Reading a designed interface on MlaB, one round at a time

The target is MlaB, the STAS-domain component of an ABC transporter system that maintains outer membrane lipid asymmetry, here from Aquimonas. The binder is an 82-residue helical miniprotein. Structures and outcomes alike are computed by models that predict and score interfaces; nothing here has been measured.

Target sequence: MSKAEPALRARFEAGVLQLQGRLGVDEAAQLLAETTQHAAGLQRIDLGALDDIDSAGVACLHLLQRQARAAGRTLVLQPVSPRYRAICIAHRLSID
Starting binder: MSEEEREKLKREVRRLVDAYAYSDDKEKYIEKLAEKLGIPLEIIRLFMADFGSPSVSKERRDKGVDTLMAAHAIAEAARRQQ

Co-folded model of the target and the binder:
């Protein structure tokens, strides 16, 4: 009997929030809670193990980057996934 | 923000998201949502590209409204730190 896993899984270590699974509209609240929990120390979000993302997920990540920049901090998305890059290109967004 | 104010805002956001779905003037509702939520236009456009279409299920659109409310809370918190 298989156990259900959350679609988005996150691990925070040494300033990096590592994401696995899917980041879409269903997972957005979880992402925002994770980043709020670690706000003081969050320096980078690692998308390298993320299997899927939609435009709502990209919107959440870009909002977080803008808010960090407004506070005088830099939040880096690195590495990025091919789907993240494709969505940014389709919407004419900087990948930064 | 009080629970009462949050629920009032959520009802307005839902109304605007629903109106967007069937509007011929979608940019009008993007602008209204951006103003109400304090979120840049381009980010609102990304959200609405996902859940704003009339073909999207009510369930997905409802989760989209919840997501917009969560995004509003983040944007509000960031403004207080300036």
């Amino acid at each position: 009997m298989s156990k259900a896993e959350p679609a988005l899984r996150a691990r925070f270590e040494a300033g990096v929030l590592q994401l696995q699974g899917r980041l879409g509209v269903d997972e957005a609240a979880q992402l925002l809670a994770e980043t709020t929990q670690h706000a003081a120390g969050l320096q980078r979000i690692d998308l390298g193990a993320l299997d899927d993302i939609d435009s709502a997920g990209v919107a959440c990540l870009h909002l977080l980057q803008r808010q960090a920049r407004a506070a005088g901090r830099t939040l880096v998305l690195q590495p990025v996934s091919p789907r993240y890059r494709a969505i940014c290109i389709a919407h004419r967004l900087s990948i930064d | 923000m009080s629970e009462e104010e949050r629920e009032k805002l959520k009802r307005e956001v839902r109304r605007l998201v629903d109106a967007y779905a069937y509007s011929d003037d979608k940019e009008k509702y993007i602008e209204k949502l951006a103003e109400k939520l304090g979120i840049p236009l381009e980010i609102i456009r990304l959200f609405m590209a996902d859940f704003g279409s009339p073909s999207v299920s009510k369930e997905r659109r409802d989760k989209g409204v919840d997501t917009l409310m969560a995004a509003h809370a983040i944007a509000e918190a960031a403004r207080r730190q300036q």

In the starting model, two binder helices do most of the work. On helix 3, Glu42 forms a salt bridge with target Arg66, while Ile43, Leu46 and Phe47 cover a largely nonpolar patch around target Ala59, reaching His91 and Leu93. On helix 4, Arg60 and Lys63 pair with target Asp54 and Asp26, Thr67 meets Val25 and Ala28, and Ile74 and Ala78 reach Leu32 and Gln67.

Each round tests changes on the reference, the best design so far. Changes are carried forward only if the round yields a new reference.

Round 1. Gln81 and Gln82 end the binder's chain. Gln81 has no steady target contact, and Gln82 only grazes target Ala70. What does Q81I/Q82R do? Prediction: affinity decreases, and the reference stays. Ile81 still finds no partner, and Arg82 makes only marginal contact with Ala70 and Ala71. The contacts do not explain the loss.

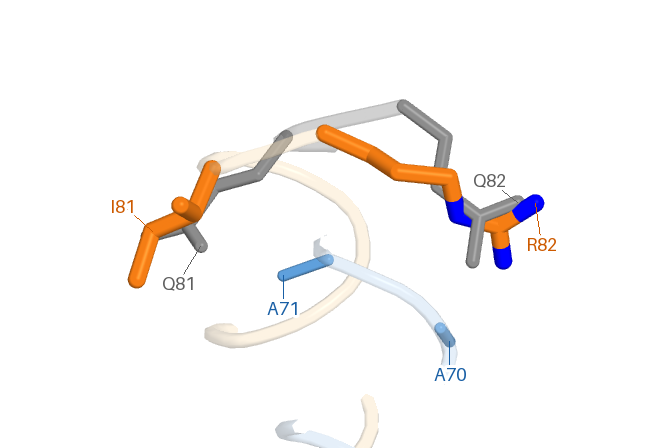
Q81I/Q82R near target Ala70 and Ala71, with old side chains gray, new ones orange and target residues blue. Throughout, dashed lines are the polar contacts of just the one model drawn; some don't hold up in repeat predictions, and the text doesn't count them.

Round 2. Binder Glu42 pairs with target Arg66. One turn along, Leu46 lies against Val58, Ala59, His91 and Leu93, and its backbone hydrogen-bonds to Ser55. Can both take nonpolar replacements, E42L/L46M? Prediction: affinity decreases sharply; the reference is unchanged. Leu42 touches Leu93 instead of pairing with Arg66. Met46 keeps its neighbors, but the backbone bonds from positions 46 and 50 to Ser55 disappear. Losing a charge pair probably hurts, though the two changes cannot be separated.

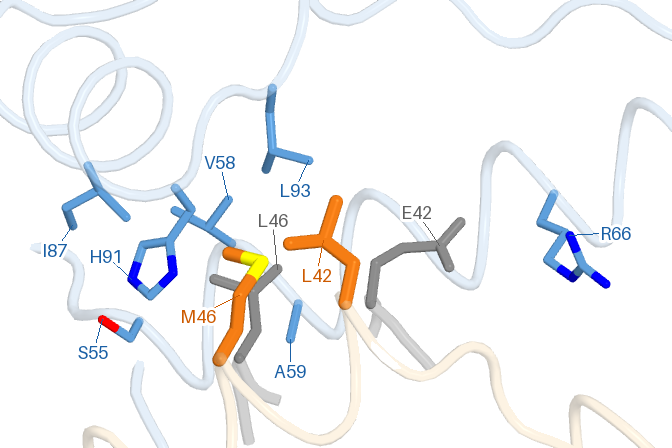
E42L/L46M beside target Arg66, Ala59, His91 and Leu93.

Round 3. Binder Ile43 sits among target Ala59, His62, Leu63 and Arg66; Ala78, far along helix 4, rests on Gln67. How does I43V/A78V fare, with one side chain trimmed and the other enlarged? Prediction: affinity decreases, so neither change is kept. Val43 no longer reaches Arg66, while Val78 still meets Gln67. The shorter side chain at 43 may cover less surface, but Val78 could contribute to the loss.

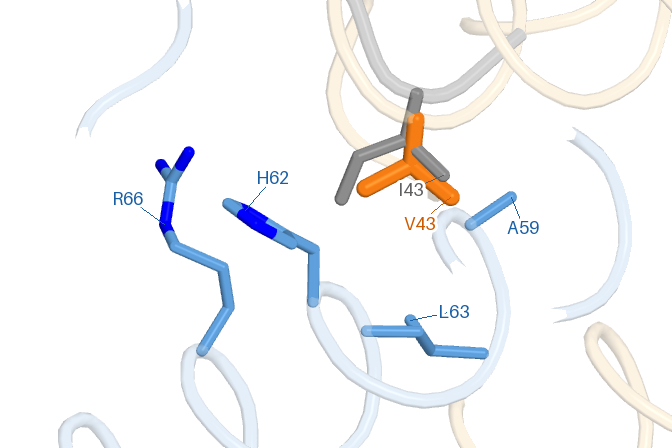
I43V among target Ala59, His62, Leu63 and Arg66.

Round 4. Would an aromatic ring serve better than Leu46 against Val58, Ala59, His91 and Leu93, if Ala78 also loses its methyl group beside Gln67? The test is L46F/A78G. Prediction: a large decrease in affinity, leaving the reference in place. Phe46 touches all the old neighbors plus Ser55, yet both backbone bonds to Ser55 vanish and Ile43 leaves Ala59. Phe is bulkier than Leu, so crowding is a plausible cause.

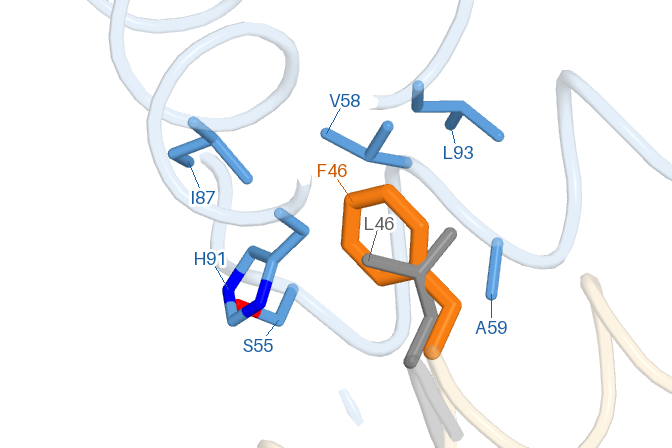
L46F near target Ser55, Val58, Ala59, His91 and Leu93.

Round 5. Two loop residues change in P40I/F51N. Pro40 lies on target Arg66, and Phe51 is only marginally close to Val25. Does either matter? Prediction: affinity decreases, and the reference holds. Ile40 keeps Arg66, but Asn51 has no steady contact. Nearby, Asp50 loses its backbone bond to Ser55 and its contact with Ala56. Replacing a nonpolar ring with a polar amide may weaken this edge, though Ile40 is not cleared.

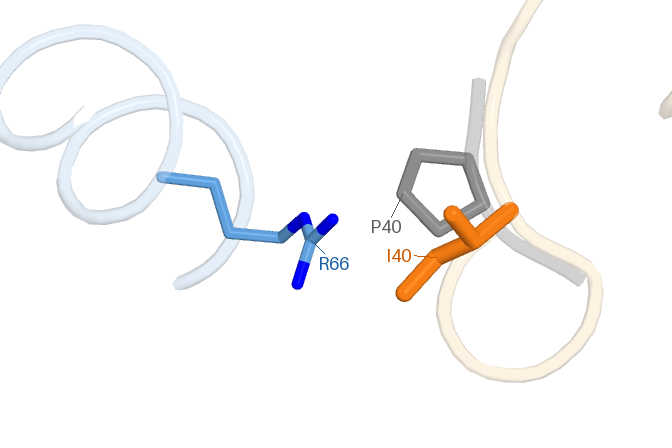
P40I beside target Arg66.

Round 6. What if the Leu46 pocket receives a polar side chain, while Ala71, at the margin of target Leu32 and Leu63, becomes histidine? This is L46Q/A71H. Prediction: affinity decreases sharply, and the reference remains. The model cannot place this variant reliably, so its contacts cannot be read. A polar amide among Val58, Ala59 and Leu93 is a likely problem, but His71 may share the blame.

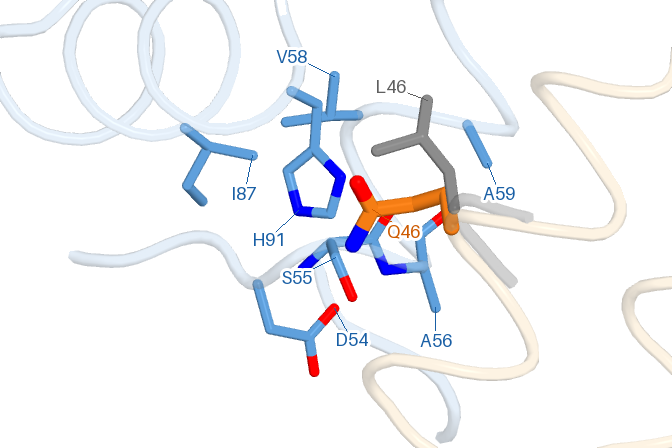
L46Q laid onto the earlier design's pose, near target Ser55, Val58, Ala59 and His91.

Round 7. Binder Glu42 holds target Arg66 by charge; the Thr67 side chain hydrogen-bonds to the backbone of Val25 and touches Ala28. E42D/T67A shortens the acid and removes the hydroxyl. Is that a sacrifice? Prediction: affinity increases, and this design becomes the new reference. Asp42 keeps the salt bridge. Ala67 only skims Val25 and Ala28, but Lys63 now touches Val25 and Ala70 touches Ala29. The smaller Ala67 may allow a closer fit, although the pair is not separated.

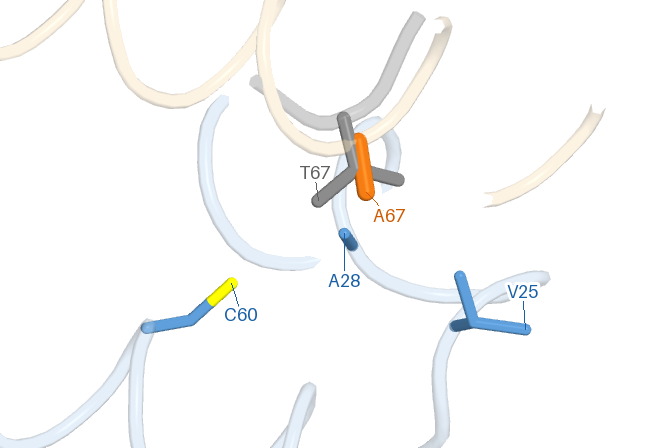
T67A near target Val25 and Ala28.

Round 8. Binder Ala73 and Ala77 on helix 4 have no steady target contact. Does adding charge to both, A73E/A77R, change anything? Prediction: affinity stays about the same, and the reference is retained. Glu73 remains without a partner, while Arg77 reaches Thr36. That extra contact appears to bring little, perhaps because it pairs no opposite charges.

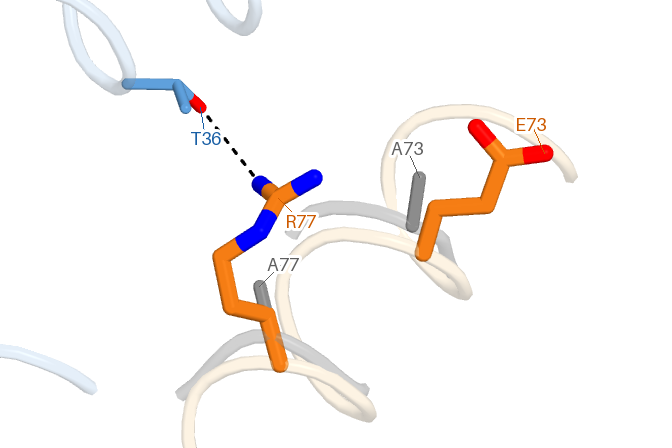
A73E/A77R near target Thr36.

Round 9. Leu46 in the reference now touches Ser55 as well as Val58, Ala59, His91 and Leu93; Lys63 pairs with Asp26 and lies on Val25. How does L46E/K63R compare? Prediction: affinity decreases, so the reference stands. Arg63 preserves both contacts. Glu46 hydrogen-bonds to His62 but loses Val58, His91 and the backbone bond to Ser55. One polar bond probably does not repay a charged group placed in a largely nonpolar patch.

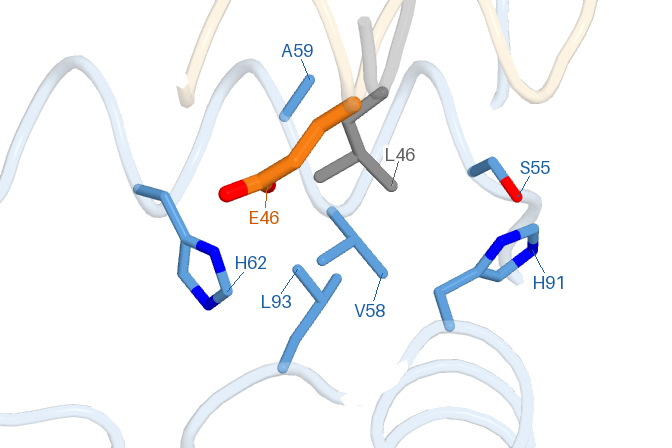
L46E among target Ala59, His62, His91 and Leu93.

Round 10. Can bulk be moved from one helix 3 position to its neighbor? L46F/F47V enlarges the residue facing Val58, Ala59, His91 and Leu93 and shrinks the one covering Ala56, Ala59 and Cys60. Prediction: affinity decreases by a large margin, and the reference does not move. The binder shifts on the target. Phe46 keeps its side-chain neighbors, but Val47 is left just grazing Ala59, and Ile43 loses Ala59 and Leu63. The smaller Val47 likely leaves surface uncovered.

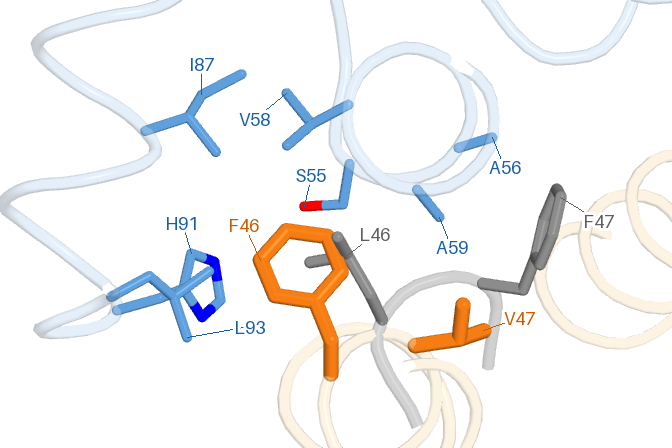
L46F/F47V near target Ala56, Val58, Ala59, His91 and Leu93.

Round 11. L46K/K63L puts a positive charge in the Leu46 patch and removes the one that pairs with target Asp26. Which way does affinity go? Prediction: it decreases sharply, with no change of reference. No reliable placement emerges, so new contacts cannot be described. Both changes set charge against its surroundings: Lys46 faces nonpolar residues, and Leu63 cannot pair with Asp26. Either could be responsible.

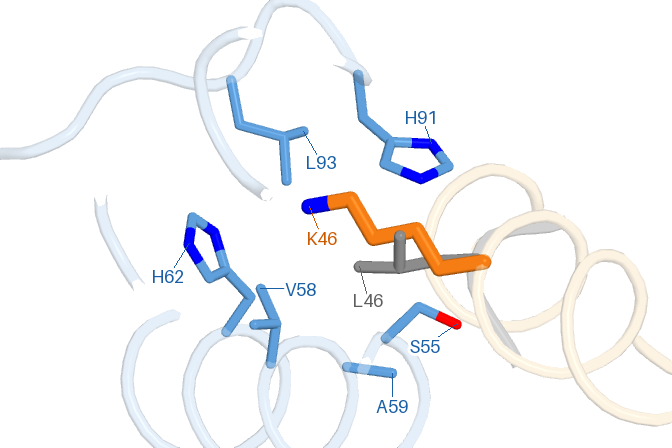
L46K laid onto the earlier design's pose, near target Val58, Ala59, His62 and Leu93.

Round 12. Lys63 pairs with target Asp26, and Ala70 rests on Ala29. Does K63R/A70M, which keeps the charge and adds a longer nonpolar side chain, help? Prediction: affinity decreases, and the reference survives. Arg63 makes the same contacts as Lys63, and Met70 even adds Leu32. The contact list therefore does not explain the loss; crowding by Met70 is only a possibility.

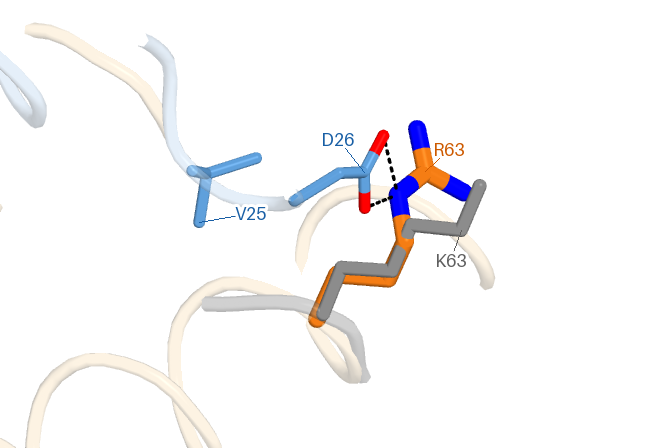
K63R beside target Val25 and Asp26.

Round 13. Tyr20, on helix 1, has no steady target contact, while Asp42 pairs with Arg66. Does Y20F/D42E, which restores the longer acid, matter? Prediction: affinity is essentially unchanged, and the reference is kept. Glu42 maintains the salt bridge and Pro40 regains contact with Arg66. Either acid seems to serve, presumably because both carry the needed negative charge.

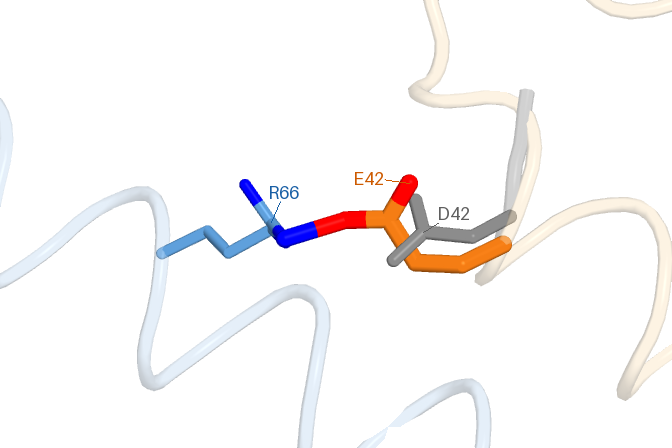
D42E beside target Arg66.

Round 14. L46M/F51H replaces Leu46, with its Ser55, Ala59, His91 and Leu93 contacts, and Phe51, which now lies on Val25. Are these gentle substitutions? Prediction: affinity decreases greatly; the reference persists. Met46 keeps most neighbors but loses Ser55, His51 has no steady contact, and Asp50 loses Ser55 and Ala56. The more polar His51 may suit Val25 poorly, but Met46 is also implicated.

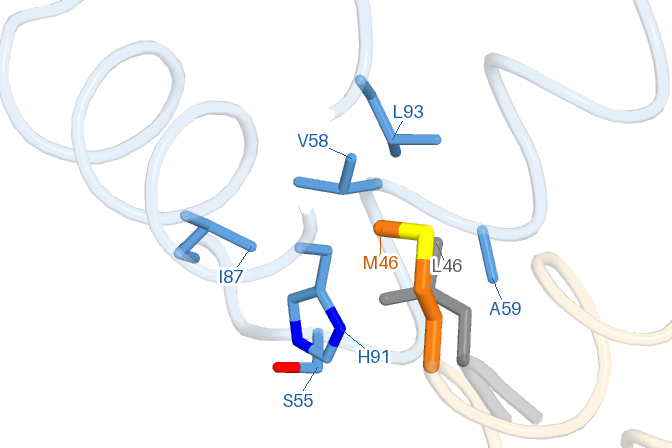
L46M near target Ser55, Val58, Ala59, His91 and Leu93.

Round 15. Gly64 on helix 4 comes only marginally close to target Val25, and Ala73 touches nothing steadily. What does G64L/A73E bring? Prediction: affinity increases, giving a new reference. Leu64 now lies firmly on Val25, while Glu73 still has no contact. Arg60 switches its salt bridge from Asp54 to Asp26, and Asp50 loses Ser55 and Ala56. Added nonpolar contact at 64 is the likelier source, since A73E was also present in the neutral round 8.

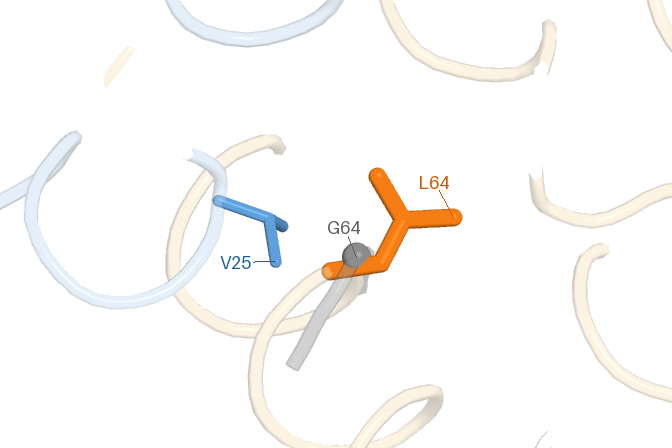
G64L beside target Val25.

Round 16. Ala71 sits at the margin of target Leu32 and Leu63, and Ala78 touches Gln67. Would slightly larger side chains, A71V/A78T, fill in the contact? Prediction: affinity decreases, and the reference is preserved. Val71 does gain both leucines, and Thr78 keeps Gln67, but Ile43 leaves Ala59 and Lys63 leaves Val25. The added bulk may disturb neighboring contacts.

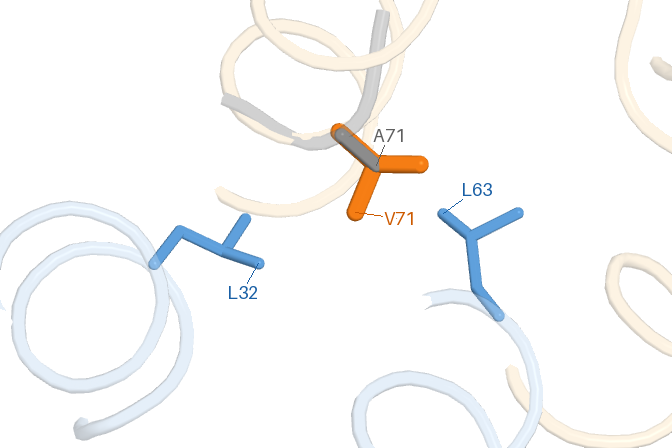
A71V near target Leu32 and Leu63.

Round 17. Ala49 is marginally close to target Ser55 and His91; Leu64 covers Val25. Does A49N/L64F improve on them? Prediction: affinity decreases, so the reference is not replaced. Asn49 gains His91 and Phe64 keeps Val25, but Phe51 loses Val25 and Arg60 loses its salt bridge with Asp26. The larger ring at 64 may displace these neighbors, though Asn49 could also contribute.

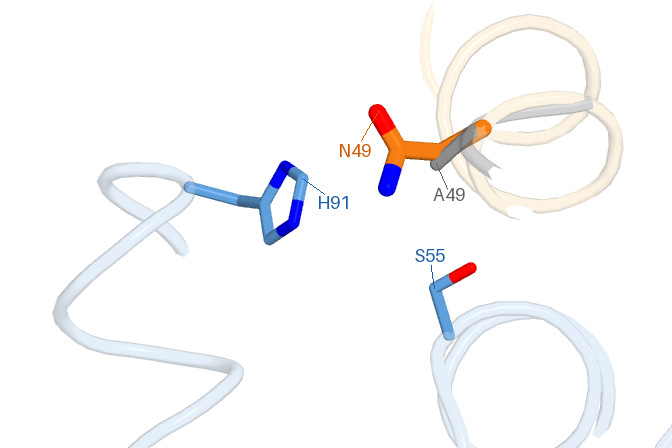
A49N near target Ser55 and His91.

Round 18. Ala71 lies near target Leu32 and Leu63, while Ile74 rests on Leu32. How does the polar pair A71E/I74H do? Prediction: affinity holds roughly level, and the reference continues. Glu71 touches both leucines; His74 keeps Leu32 and hydrogen-bonds to Gln67. Ile43 loses Ala59 and Lys63 loses Val25. The new polar bond may offset these losses.

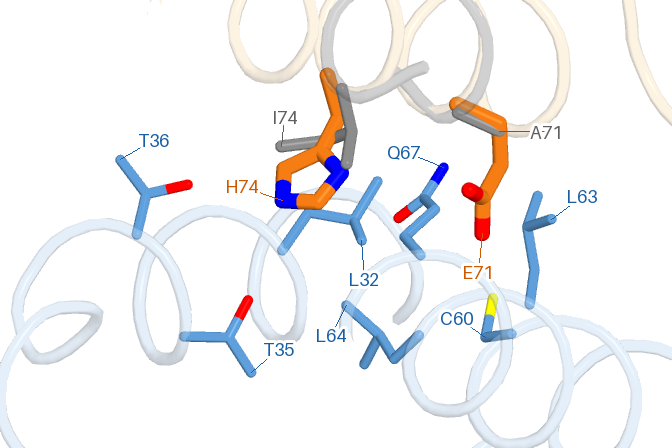
A71E/I74H near target Leu32, Leu63 and Gln67.

Round 19. Arg60 pairs with target Asp26 while sitting near the like-charged Arg22; Ala78 touches Gln67. Can lysine replace both, R60K/A78K? Prediction: affinity is about the same, and the reference stays. Lys60 keeps the Asp26 salt bridge, consistent with its equal charge. Lys78 adds Ala71 but comes near the like-charged Arg73, so its gain may be cancelled.

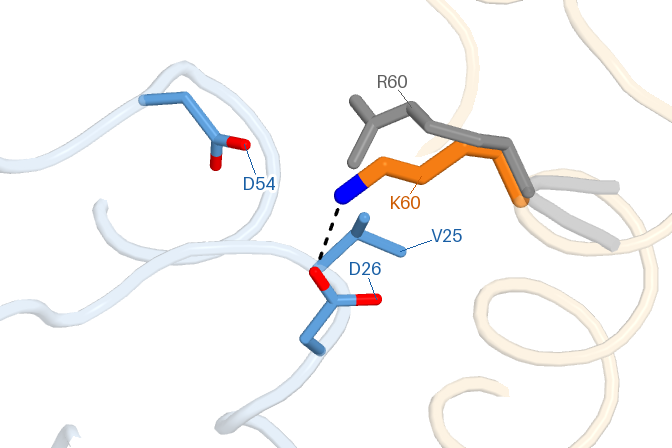
R60K near target Val25, Asp26 and Asp54.

The best design overall is the reference set in round 15, carrying E42D/T67A and G64L/A73E. Its predicted affinity is far higher than the starting design's.

Final binder: MSEEEREKLKREVRRLVDAYAYSDDKEKYIEKLAEKLGIPLDIIRLFMADFGSPSVSKERRDKLVDALMAAHEIAEAARRQQ

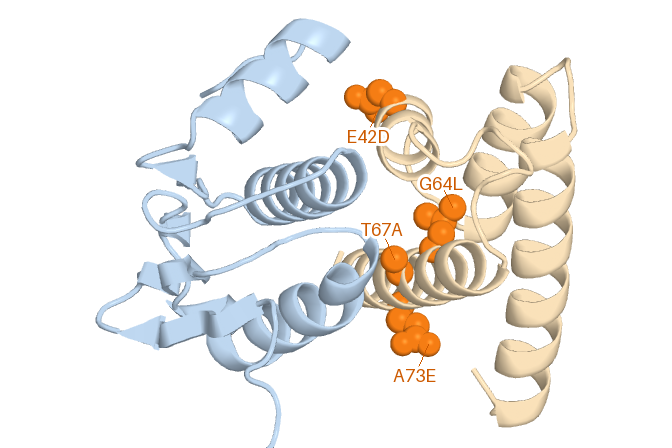
The whole final complex, with the target pale blue, the binder pale orange and the side chains that differ from the start as orange spheres.

What does this target want from a binder? The predictions favor a nonpolar helix 3 face with an acid at its edge. Leu46 is the most heavily tested position: Met, Phe, Gln, Glu and Lys all appear only in rounds with lower predicted affinity, though always with a partner change. Keep leucine there, and avoid polar, charged or bulkier side chains. Ile43 and Phe47 are also worth keeping, on thinner evidence. Position 42 wants a negative charge for target Arg66, and Asp or Glu seems to do.

On helix 4, a positive charge at 60 suits target Asp26, as either Arg or Lys. Lys63 also faces Asp26; Arg keeps the contacts there, but its rounds never isolate its effect. Leu64 suits Val25 better than glycine appears to, while Phe64 occurs in a losing round. Small Ala67 and Ala70 are sensible choices, and the loop's Phe51 is safer than Asn or His.

Positions 73 and 77 tolerate charge but offer little. Above all, a longer contact list is not a guarantee: several changes gain contacts while predicted affinity falls.